The target is the endoribonuclease YbeY from an Alphaproteobacteria bacterium, and the binder is a nanobody. The site spans a helix, the neighbouring beta strands and an adjoining loop, mixing aromatic and aliphatic side chains with several acidic ones. All structures and binding outcomes here are computed predictions, not assay measurements.

Target sequence: MHIDITIEEGAWHAELPDIESLTQKILEKARQHPDISANLNGHANSEVSITLSGDEFVRNLNREYRGKNKPTNVLSFPLTEDGDFSTDIGLLSLGDIIMAYETVKQESQEQKKNFRDHYAHLLIHGFLHLLHYDHEENDEAENMERLEAEILGTLKISNPYEKTDETEAIM

Starting nanobody: QVQLVESGGGLVQVGGSLRLSCVVSGSIPRLGAMGWYRQAPGKRREMVADIFSDGTTYYAGSVKGRFTISRDNAKKTSYLQMNNVKPEDTGVYYCRLLTGSAYWGQGTQVTVSS

This is the structural model for those sequences.
């Protein structure tokens, strides 16, 4: 899979000096999942564009696209229509994922998550949206969450959807 | 089908100027954010400039003060005015449209020569 990475906010690289190789690894693991590979019809020549930006840029996009004048952690802009992955094109462009450093950082701190792990989860989440996975209905949400947890497991990252983790913690 | 076609690329001398155009064709519900990106050989694609539907602009630090993005919504066109160009501005320039989906042009080559 070809991955174009644009780093507009230097804090991303300062926080994760290996973010480019990490991003490649995460998305290659996601693409290798059997359901994802089947969804892409085994198309080896797919492309994704990743923009690692900040709250200001994402806020403008969120306002323009979603009518909300506030930042968010990740926005996905699919190029393909749902279920319309051509098998005869050389390079299949899936679309753009755009992430806000400050929001992702704040979330990792508030949720007491490792920043690297939280980044990996949100990147996978955004990637599944490029493939038209959704969480509007219960069965869709359960399938999307299962895929995220399975892919994260191949990266040795615990399931972010596990309930009551704090009830098992001995403090 | 939505298509983006860049034009205006070519050879330009250091310190010179060039104007790129990106025309959007096809039926879209609305024009969203329009942007310009570039890629030099062996380098990552980088953002150059973006312009939102309300006219707000956003520039990479390396081009601030030298490049200007603008748009003409009636013509469904974005423009990148490149002034005082430098050798590091050499690359393929792609336009992008965000409308709910992401659309990319095929790119136009800009070569800055001394």
């Amino acid at each position: 899979m070809h991955i174009d990475i644009t780093i507009e906010e230097g804090a991303w690289h300062a926080e994760l000096p290996d973010i480019e190789s990490l991003t490649q690894k995460i998305l290659e693991k996601a693409r290798q999942h059997p359901d994802i590979s089947a969804n892409l019809n085994g198309h080896a020549n797919s492309e994704v564009s990743i923009t690692l930006s900040g709250d200001e840029f994402v806020r403008n996009l969120n306002r323009e696209y979603r009518g909300k004048n506030k930042p968010t952690n990740v926005l996905s802009f699919p190029l393909t229509e749902d279920g319309d992955f051509s098998t005869d094109i050389g390079l299949l462009s899936l679309g753009d994922i755009i992430m806000a450093y400050e929001t992702v950082k704040q979330e990792s701190q508030e949720q007491k998550k490792n920043f690297r792990d939280h980044y990996a989860h949100l990147l996978i989440h955004g990637f599944l949206h490029l493939l038209h996975y959704d969480h509007e209905e219960n069965d869709e949400a359960e399938n999307m969450e299962r895929l995220e947890a399975e892919i994260l497991g191949t990266l040795k990252i615990s399931n972010p959807y596990e309930k009551t983790d704090e009830t098992e913690a001995i403090m | 089908q939505v298509q983006l076609v860049e034009s205006g690329g070519g050879l330009v001398q250091v310190g010179g100027s060039l104007r790129l155009s990106c025309v959007v064709s096809g039926s879209i519900p609305r024009l969203g954010a329009m942007g310009w990106y570039r890629q030099a050989p062996g380098k990552r694609r980088e953002m150059v400039a973006d312009i939102f539907s309300d006219g707000t602009t956003y520039y990479a630090g390396s081009v601030k003060g030298r490049f200007t993005i603008s748009r003409d919504n009636a013509k469904k066109t974005s423009y990148l005015q490149m002034n005082n160009v430098k050798p590091e501005d050499t690359g393929v320039y792609y336009c992008r449209l965000l409308t709910g989906s992401a659309y990319w042009g095929q790119g136009t080559q800009v070569t800055v020569s001394s």

Numbering is sequential along each chain and follows no antibody scheme. In the starting model, the nanobody's CDR1 and CDR2 meet the target helix around Phe57 and Glu64, while CDR3 reaches target Phe77, Pro78, Leu79 and Asp96. Every mutation is in the nanobody, and each candidate is compared with the parent sequence, the best design so far.

## Candidate 1: Tyr103Asn

As a result of Tyr103Asn, predicted affinity drops sharply. The CDR3 tyrosine rests against target Leu79, whereas asparagine only grazes target Glu47 and Ser93. The nanobody shifts, making some new contacts, but its Leu98 leaves target Leu61 and Phe77. A small polar residue may be unable to keep this loop seated.

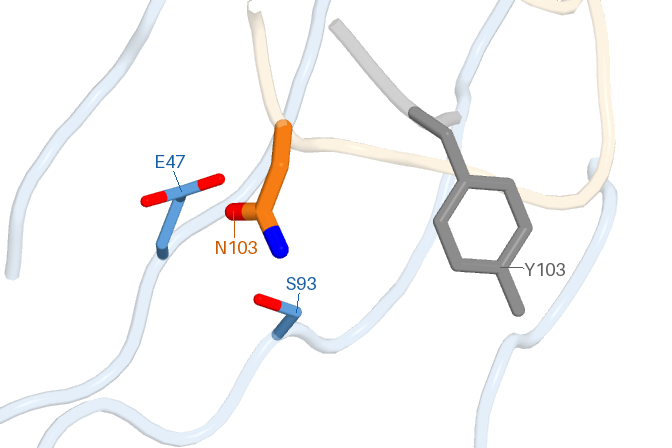
Tyr103Asn near target Glu47 and Ser93, with the old binder laid onto the new pose (old side chain gray, new one orange, target residues blue). Here and below, any dashes link polar atoms that lie close in one sampled model; the text follows the consensus of the predictions, so the two can differ.

## Candidate 2: Ala33Val and Ser101Phe

Predicted affinity after Ala33Val and Ser101Phe is improved. In CDR1, valine adds packing against target Glu64 and Tyr65, and its backbone hydrogen bond moves from the former to the latter. In CDR3, phenylalanine trades serine's hydrogen bond to the target Pro78 backbone for packing against Pro78, Thr80 and Glu81. Both plausibly bury more surface, though neither can be credited alone. Both are carried forward.

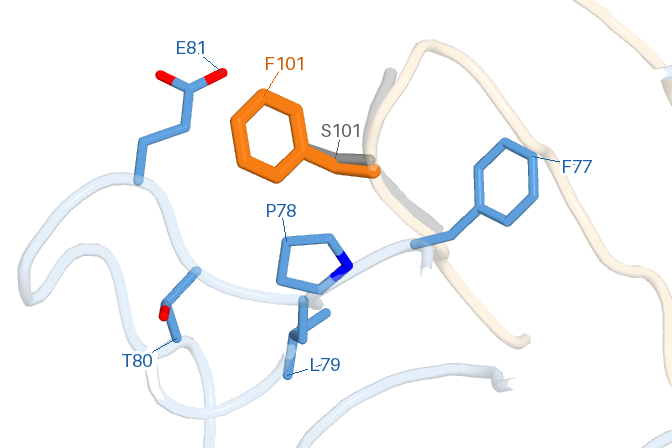
Ser101Phe beside the target stretch from Phe77 to Glu81.

## Candidate 3: Phe52Met and Leu98Phe

It would seem that Phe52Met with Leu98Phe leaves predicted affinity far lower. In the parent sequence, CDR2 Phe52 lies across target Phe57, Asn60, Leu61 and Glu64, and CDR3 Leu98 fits against target Tyr65 and Phe77. The variant cannot be placed reliably, so there are no new contacts to interpret.

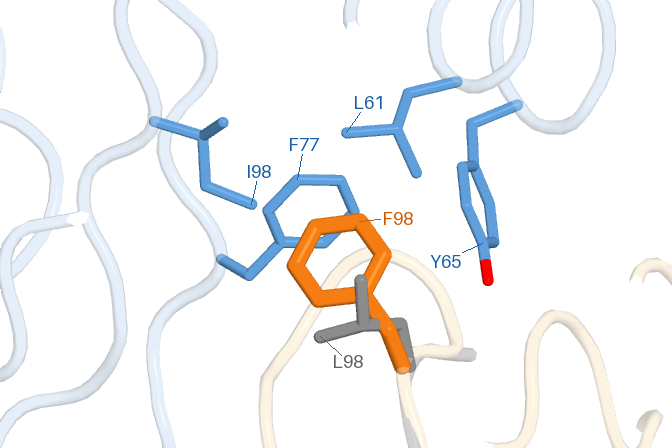
Leu98Phe laid onto the earlier pose, among target Leu61, Tyr65, Phe77 and Ile98.

## Candidate 4: Phe101Met and Ala102Tyr

Phe101Met with Ala102Tyr puts modelled affinity in the badly compromised class. No dependable pose emerges. The pair removes the CDR3 ring lying against target Pro78 and enlarges an alanine that sits against target Phe77 and Asp96, with its backbone hydrogen-bonded to that of Pro78. Tyrosine may not fit so close in, but its effect is not isolated.

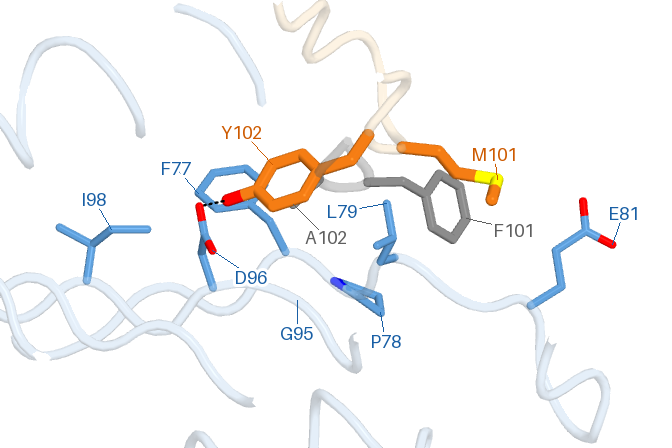
Phe101Met and Ala102Tyr near target Phe77, Pro78, Glu81 and Asp96.

## Candidate 5: Phe52Leu

What Phe52Leu does to predicted binding, relative to the parent sequence, is reduce it greatly. The nanobody's placement again becomes uncertain, this time from one mutation. Leucine is still hydrophobic, which suggests that the target helix around Phe57 and Leu61 needs the broad, flat phenyl ring.

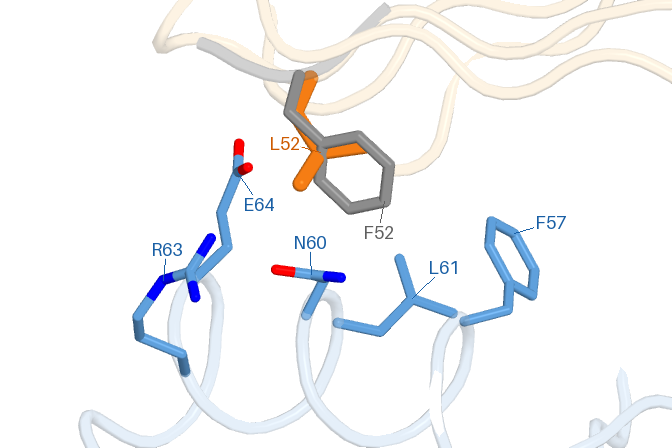
Phe52Leu with target Phe57, Asn60, Leu61, Arg63 and Glu64.

## Candidate 6: Leu98Trp

As a result of Leu98Trp, computed affinity falls steeply. Tryptophan keeps leucine's backbone hydrogen bond to target Tyr65 and its packing against Tyr65 and Phe77, so the contacts do not explain the loss. The larger ring may strain the fit.

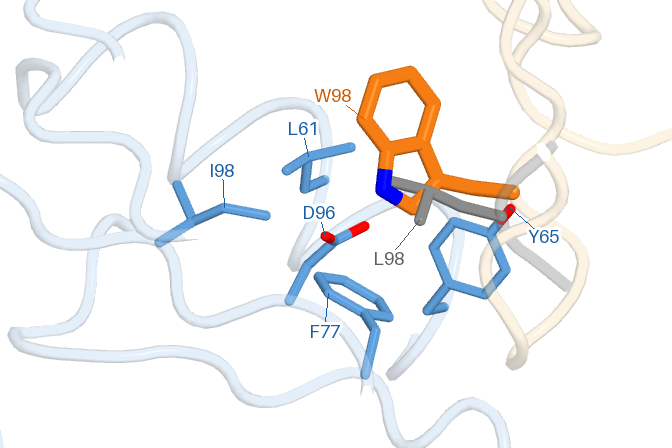
Leu98Trp among target Leu61, Tyr65, Phe77, Asp96 and Ile98.

## Candidate 7: Gly100Pro

After Gly100Pro, expected affinity for the target is improved. The CDR3 glycine hardly reaches the target, whereas proline sits against the aromatic residues Tyr65 and Phe77 there. Nanobody Ser53 also recovers a backbone hydrogen bond to target Glu64. Proline probably helps by supplying nonpolar surface while stiffening the loop, and it joins the parent sequence.

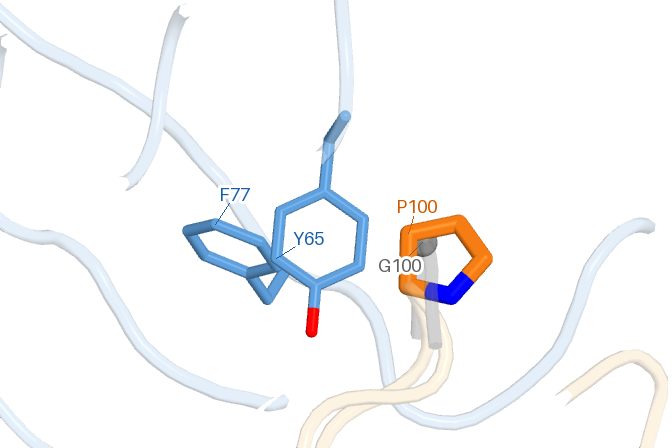
Gly100Pro beside target Tyr65 and Phe77.

## Candidate 8: Val33Ala and Tyr58Glu

Val33Ala and Tyr58Glu appear to leave predicted affinity much lower. No trustworthy pose results. The reversion trims a side chain that touches target Glu64 and Tyr65, while glutamate replaces a CDR2 ring lying against target Glu56, Phe57 and Asn60. Repulsion from Glu56 is plausible, but either mutation could be responsible.

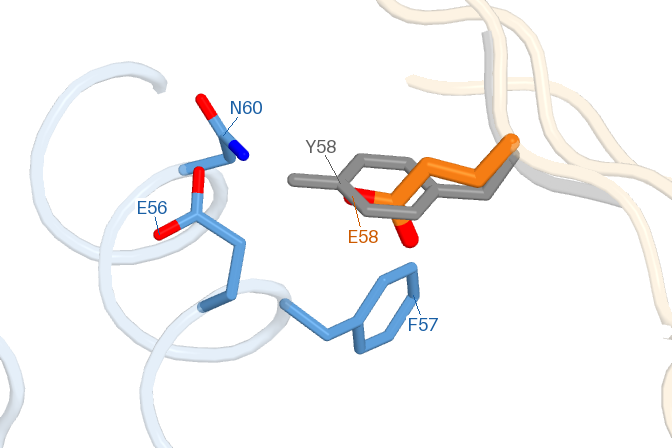
Tyr58Glu laid onto the earlier pose, near target Glu56, Phe57 and Asn60.

## Candidate 9: Tyr103His

For Tyr103His, predicted affinity is essentially unaltered. Histidine only brushes target Leu79, so tyrosine's closer packing there seems dispensable. Given the asparagine result, a ring at this position may matter more than that contact. The parent sequence keeps tyrosine.

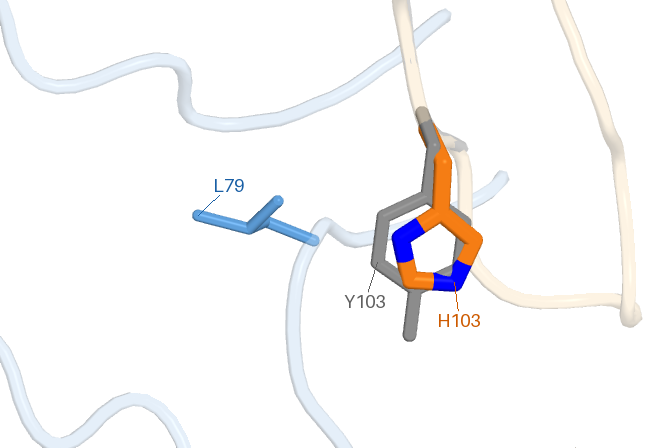
Tyr103His next to target Leu79.

## Candidate 10: Tyr58Phe

What Tyr58Phe does to modelled binding is improve it. Removing the hydroxyl gives up hydrogen bonds to target Asn60 and the Glu56 backbone, while the ring stays against Glu56, Phe57 and Asn60. Perhaps those bonds do not repay the cost of stripping water from the hydroxyl. Phe58 is carried forward.

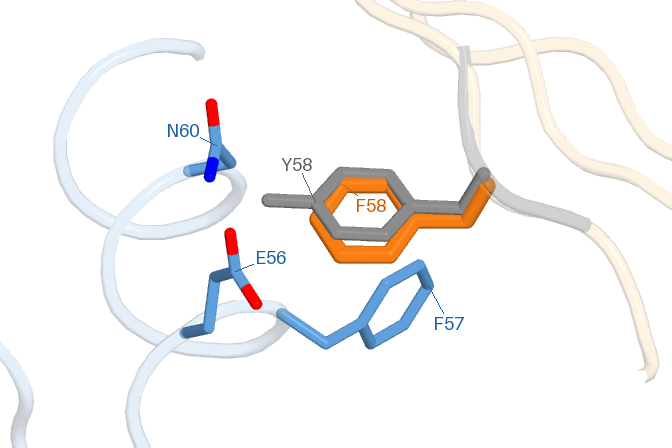
Tyr58Phe with target Glu56, Phe57 and Asn60.

## Candidate 11: Phe58Tyr and Phe101Arg

With Phe58Tyr and Phe101Arg, predicted affinity decreases greatly. The restored tyrosine contacts only target Glu56, and position 101 moves from target Pro78 to Leu79. Nanobody Arg96 also loses its salt bridge to target Asp96. The reversion undoes a known computed gain, so arginine's share of the loss is unclear.

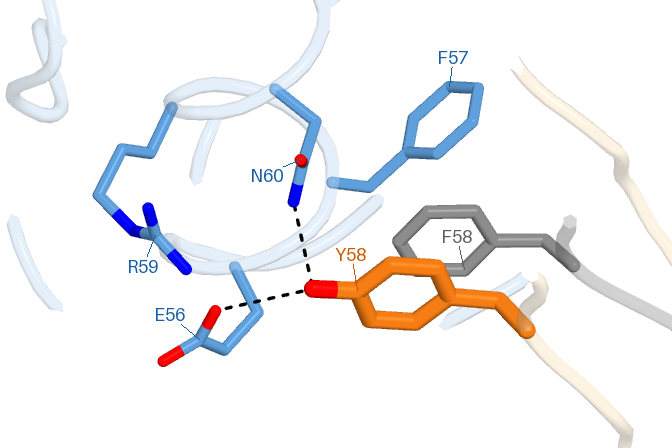
Phe58Tyr with target Glu56, Phe57, Arg59 and Asn60.

## Candidate 12: Gly32Ala and Phe52His

Computed affinity after Gly32Ala and Phe52His is severely reduced. The model finds no convincing placement. Histidine brings a smaller, polar ring to the patch around target Phe57 and Leu61, and alanine adds a methyl where CDR1 skims target Glu64 and Tyr65. Either could disturb the fit.

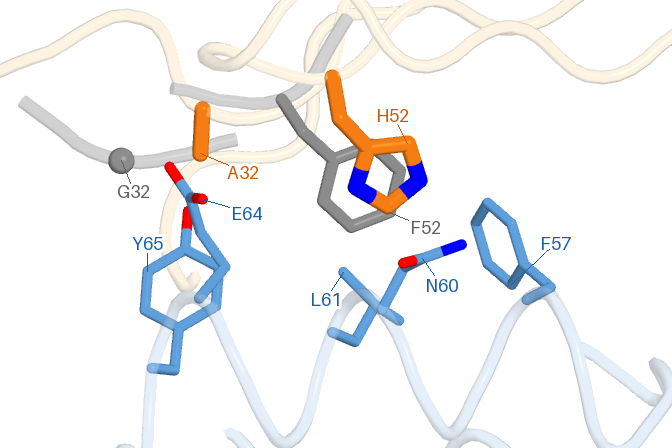
Gly32Ala and Phe52His near target Phe57, Asn60, Leu61, Glu64 and Tyr65.

## Candidate 13: Gly32Val

It would seem that Gly32Val leaves modelled affinity far lower. Like glycine, valine makes only glancing contact with target Glu64 and Tyr65. Elsewhere, however, nanobody Val33 loses its packing against Glu64, and nanobody Ser53 its backbone hydrogen bond to the same residue. Glycine may permit a CDR1 shape that a side chain disrupts.

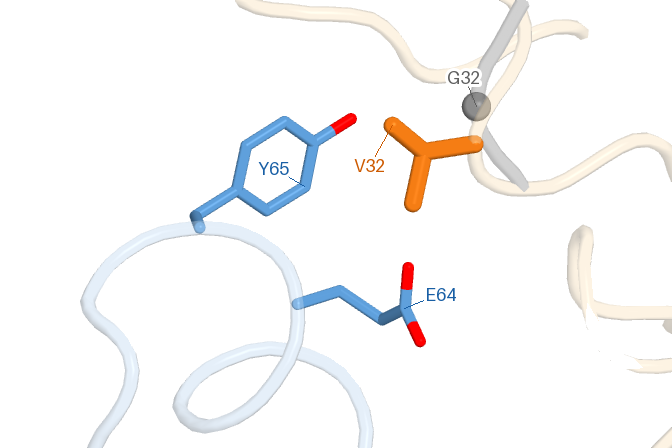
Gly32Val beside target Glu64 and Tyr65.

## Candidate 14: Phe58Ile and Phe101Gln

For Phe58Ile with Phe101Gln, predicted affinity is heavily compromised. Isoleucine still meets target Glu56 and Phe57 but misses Asn60, and glutamine contacts target Leu79 instead of Pro78. Nanobody Val33 also loses its hold on target Tyr65. Removing two rings probably loosens the interface, though their contributions cannot be separated.

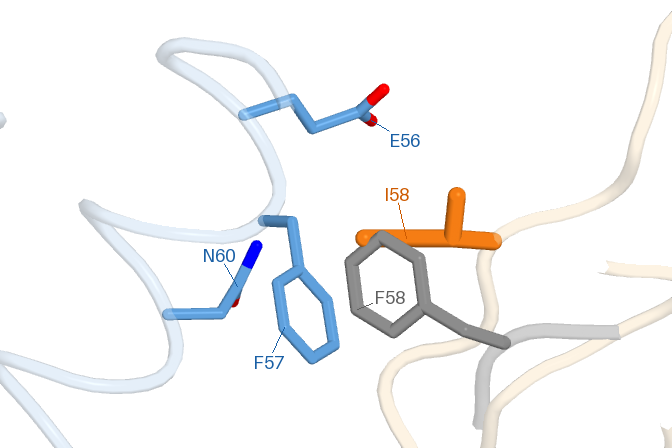
Phe58Ile with target Glu56, Phe57 and Asn60.

## Candidate 15: Asp54Gly

Relative to the parent sequence, Asp54Gly greatly reduces predicted binding. The CDR2 aspartate forms a salt bridge with target Arg63. Glycine instead makes a backbone hydrogen bond to target Asp96, in another part of the site, and nanobody Arg30 and Ser53 lose hydrogen bonds to target Glu64. The charge pair may help hold CDR2 in register on the helix.

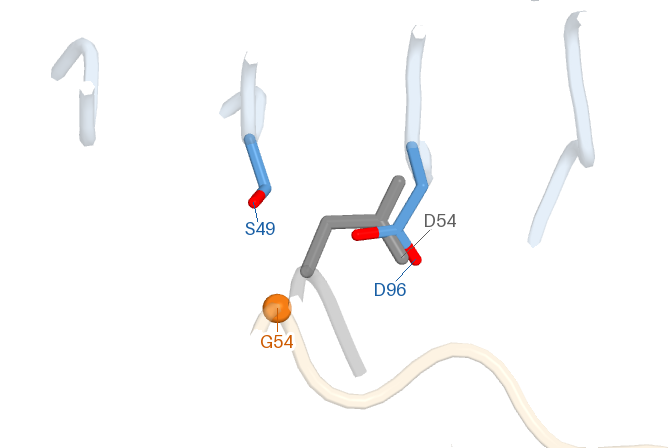
Asp54Gly near target Ser49 and Asp96, with the old binder laid onto the new pose.

## Candidate 16: Pro100Trp

As a result of Pro100Trp, expected affinity decreases. Tryptophan retains proline's contact with target Tyr65 but not with Phe77. Extra bulk apparently cannot replace a compact ring that touches both and restrains the backbone.

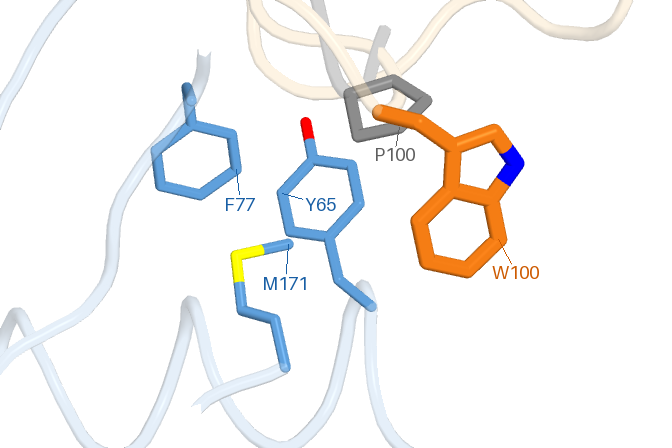
Pro100Trp with target Tyr65, Phe77 and Met171.

## Candidate 17: Leu98Ala and Pro100Arg

Predicted affinity after Leu98Ala and Pro100Arg is much reduced. Alanine keeps the backbone hydrogen bond to target Tyr65, but neither new side chain packs against Tyr65 or Phe77, and arginine merely skirts target Phe77, Pro78 and Leu79. Uncovering this aromatic patch is a likely cause, with neither mutation isolated.

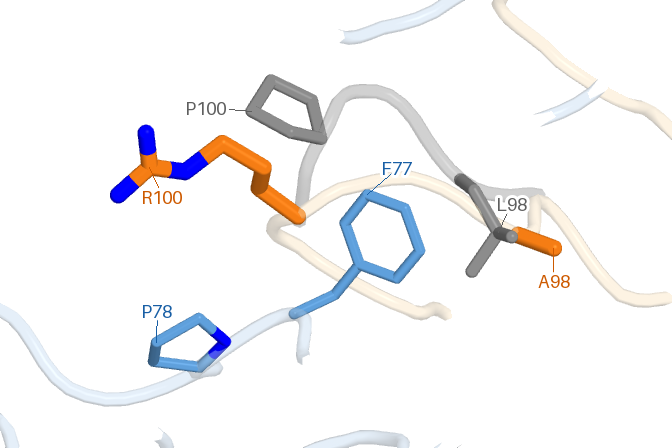
Leu98Ala and Pro100Arg near target Phe77 and Pro78, with the old binder laid onto the new pose.

## The resulting design

The best design is candidate 10, which carries Ala33Val, Tyr58Phe, Gly100Pro and Ser101Phe. It is predicted to bind far better than the starting nanobody, with a confidently modelled interface.

Final sequence: QVQLVESGGGLVQVGGSLRLSCVVSGSIPRLGVMGWYRQAPGKRREMVADIFSDGTTFYAGSVKGRFTISRDNAKKTSYLQMNNVKPEDTGVYYCRLLTPFAYWGQGTQVTVSS

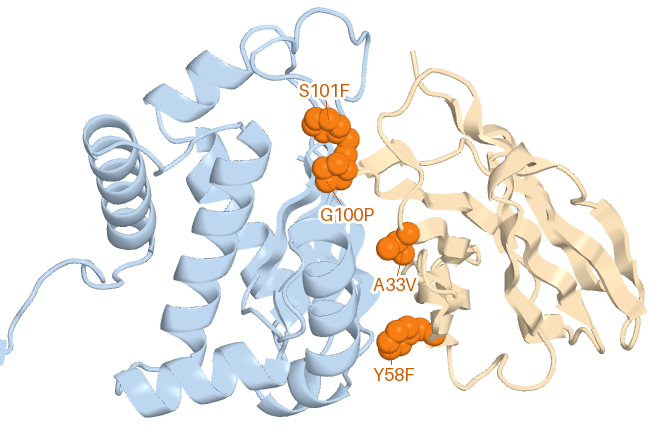
The final complex, with the target pale blue, the nanobody pale orange and side chains that differ from the start as orange spheres.

The predictions favor a binder that covers two patches with closely fitting nonpolar side chains. Around target Phe57, that means phenylalanine at nanobody positions 52 and 58. Around target Tyr65 and Phe77, it means the moderately sized Val33, Leu98 and Pro100 on the nanobody, with its Phe101 and small Ala102 beside target Pro78. The evidence for positions 33, 101 and 102 comes only from paired mutations.

The favored model also pairs nanobody Asp54 with target Arg63, and nanobody Arg44, Arg45 and Arg96 with target Glu20, Asp4 and Asp96, respectively. Only the first of these salt bridges is probed by mutation.

On the nanobody, the predictions favor keeping glycine at 32 and a ring, tyrosine or histidine, at 103. They argue against replacing the phenyl rings at 52 and 58, removing the charge at 54, or putting tryptophan at 98 or 100.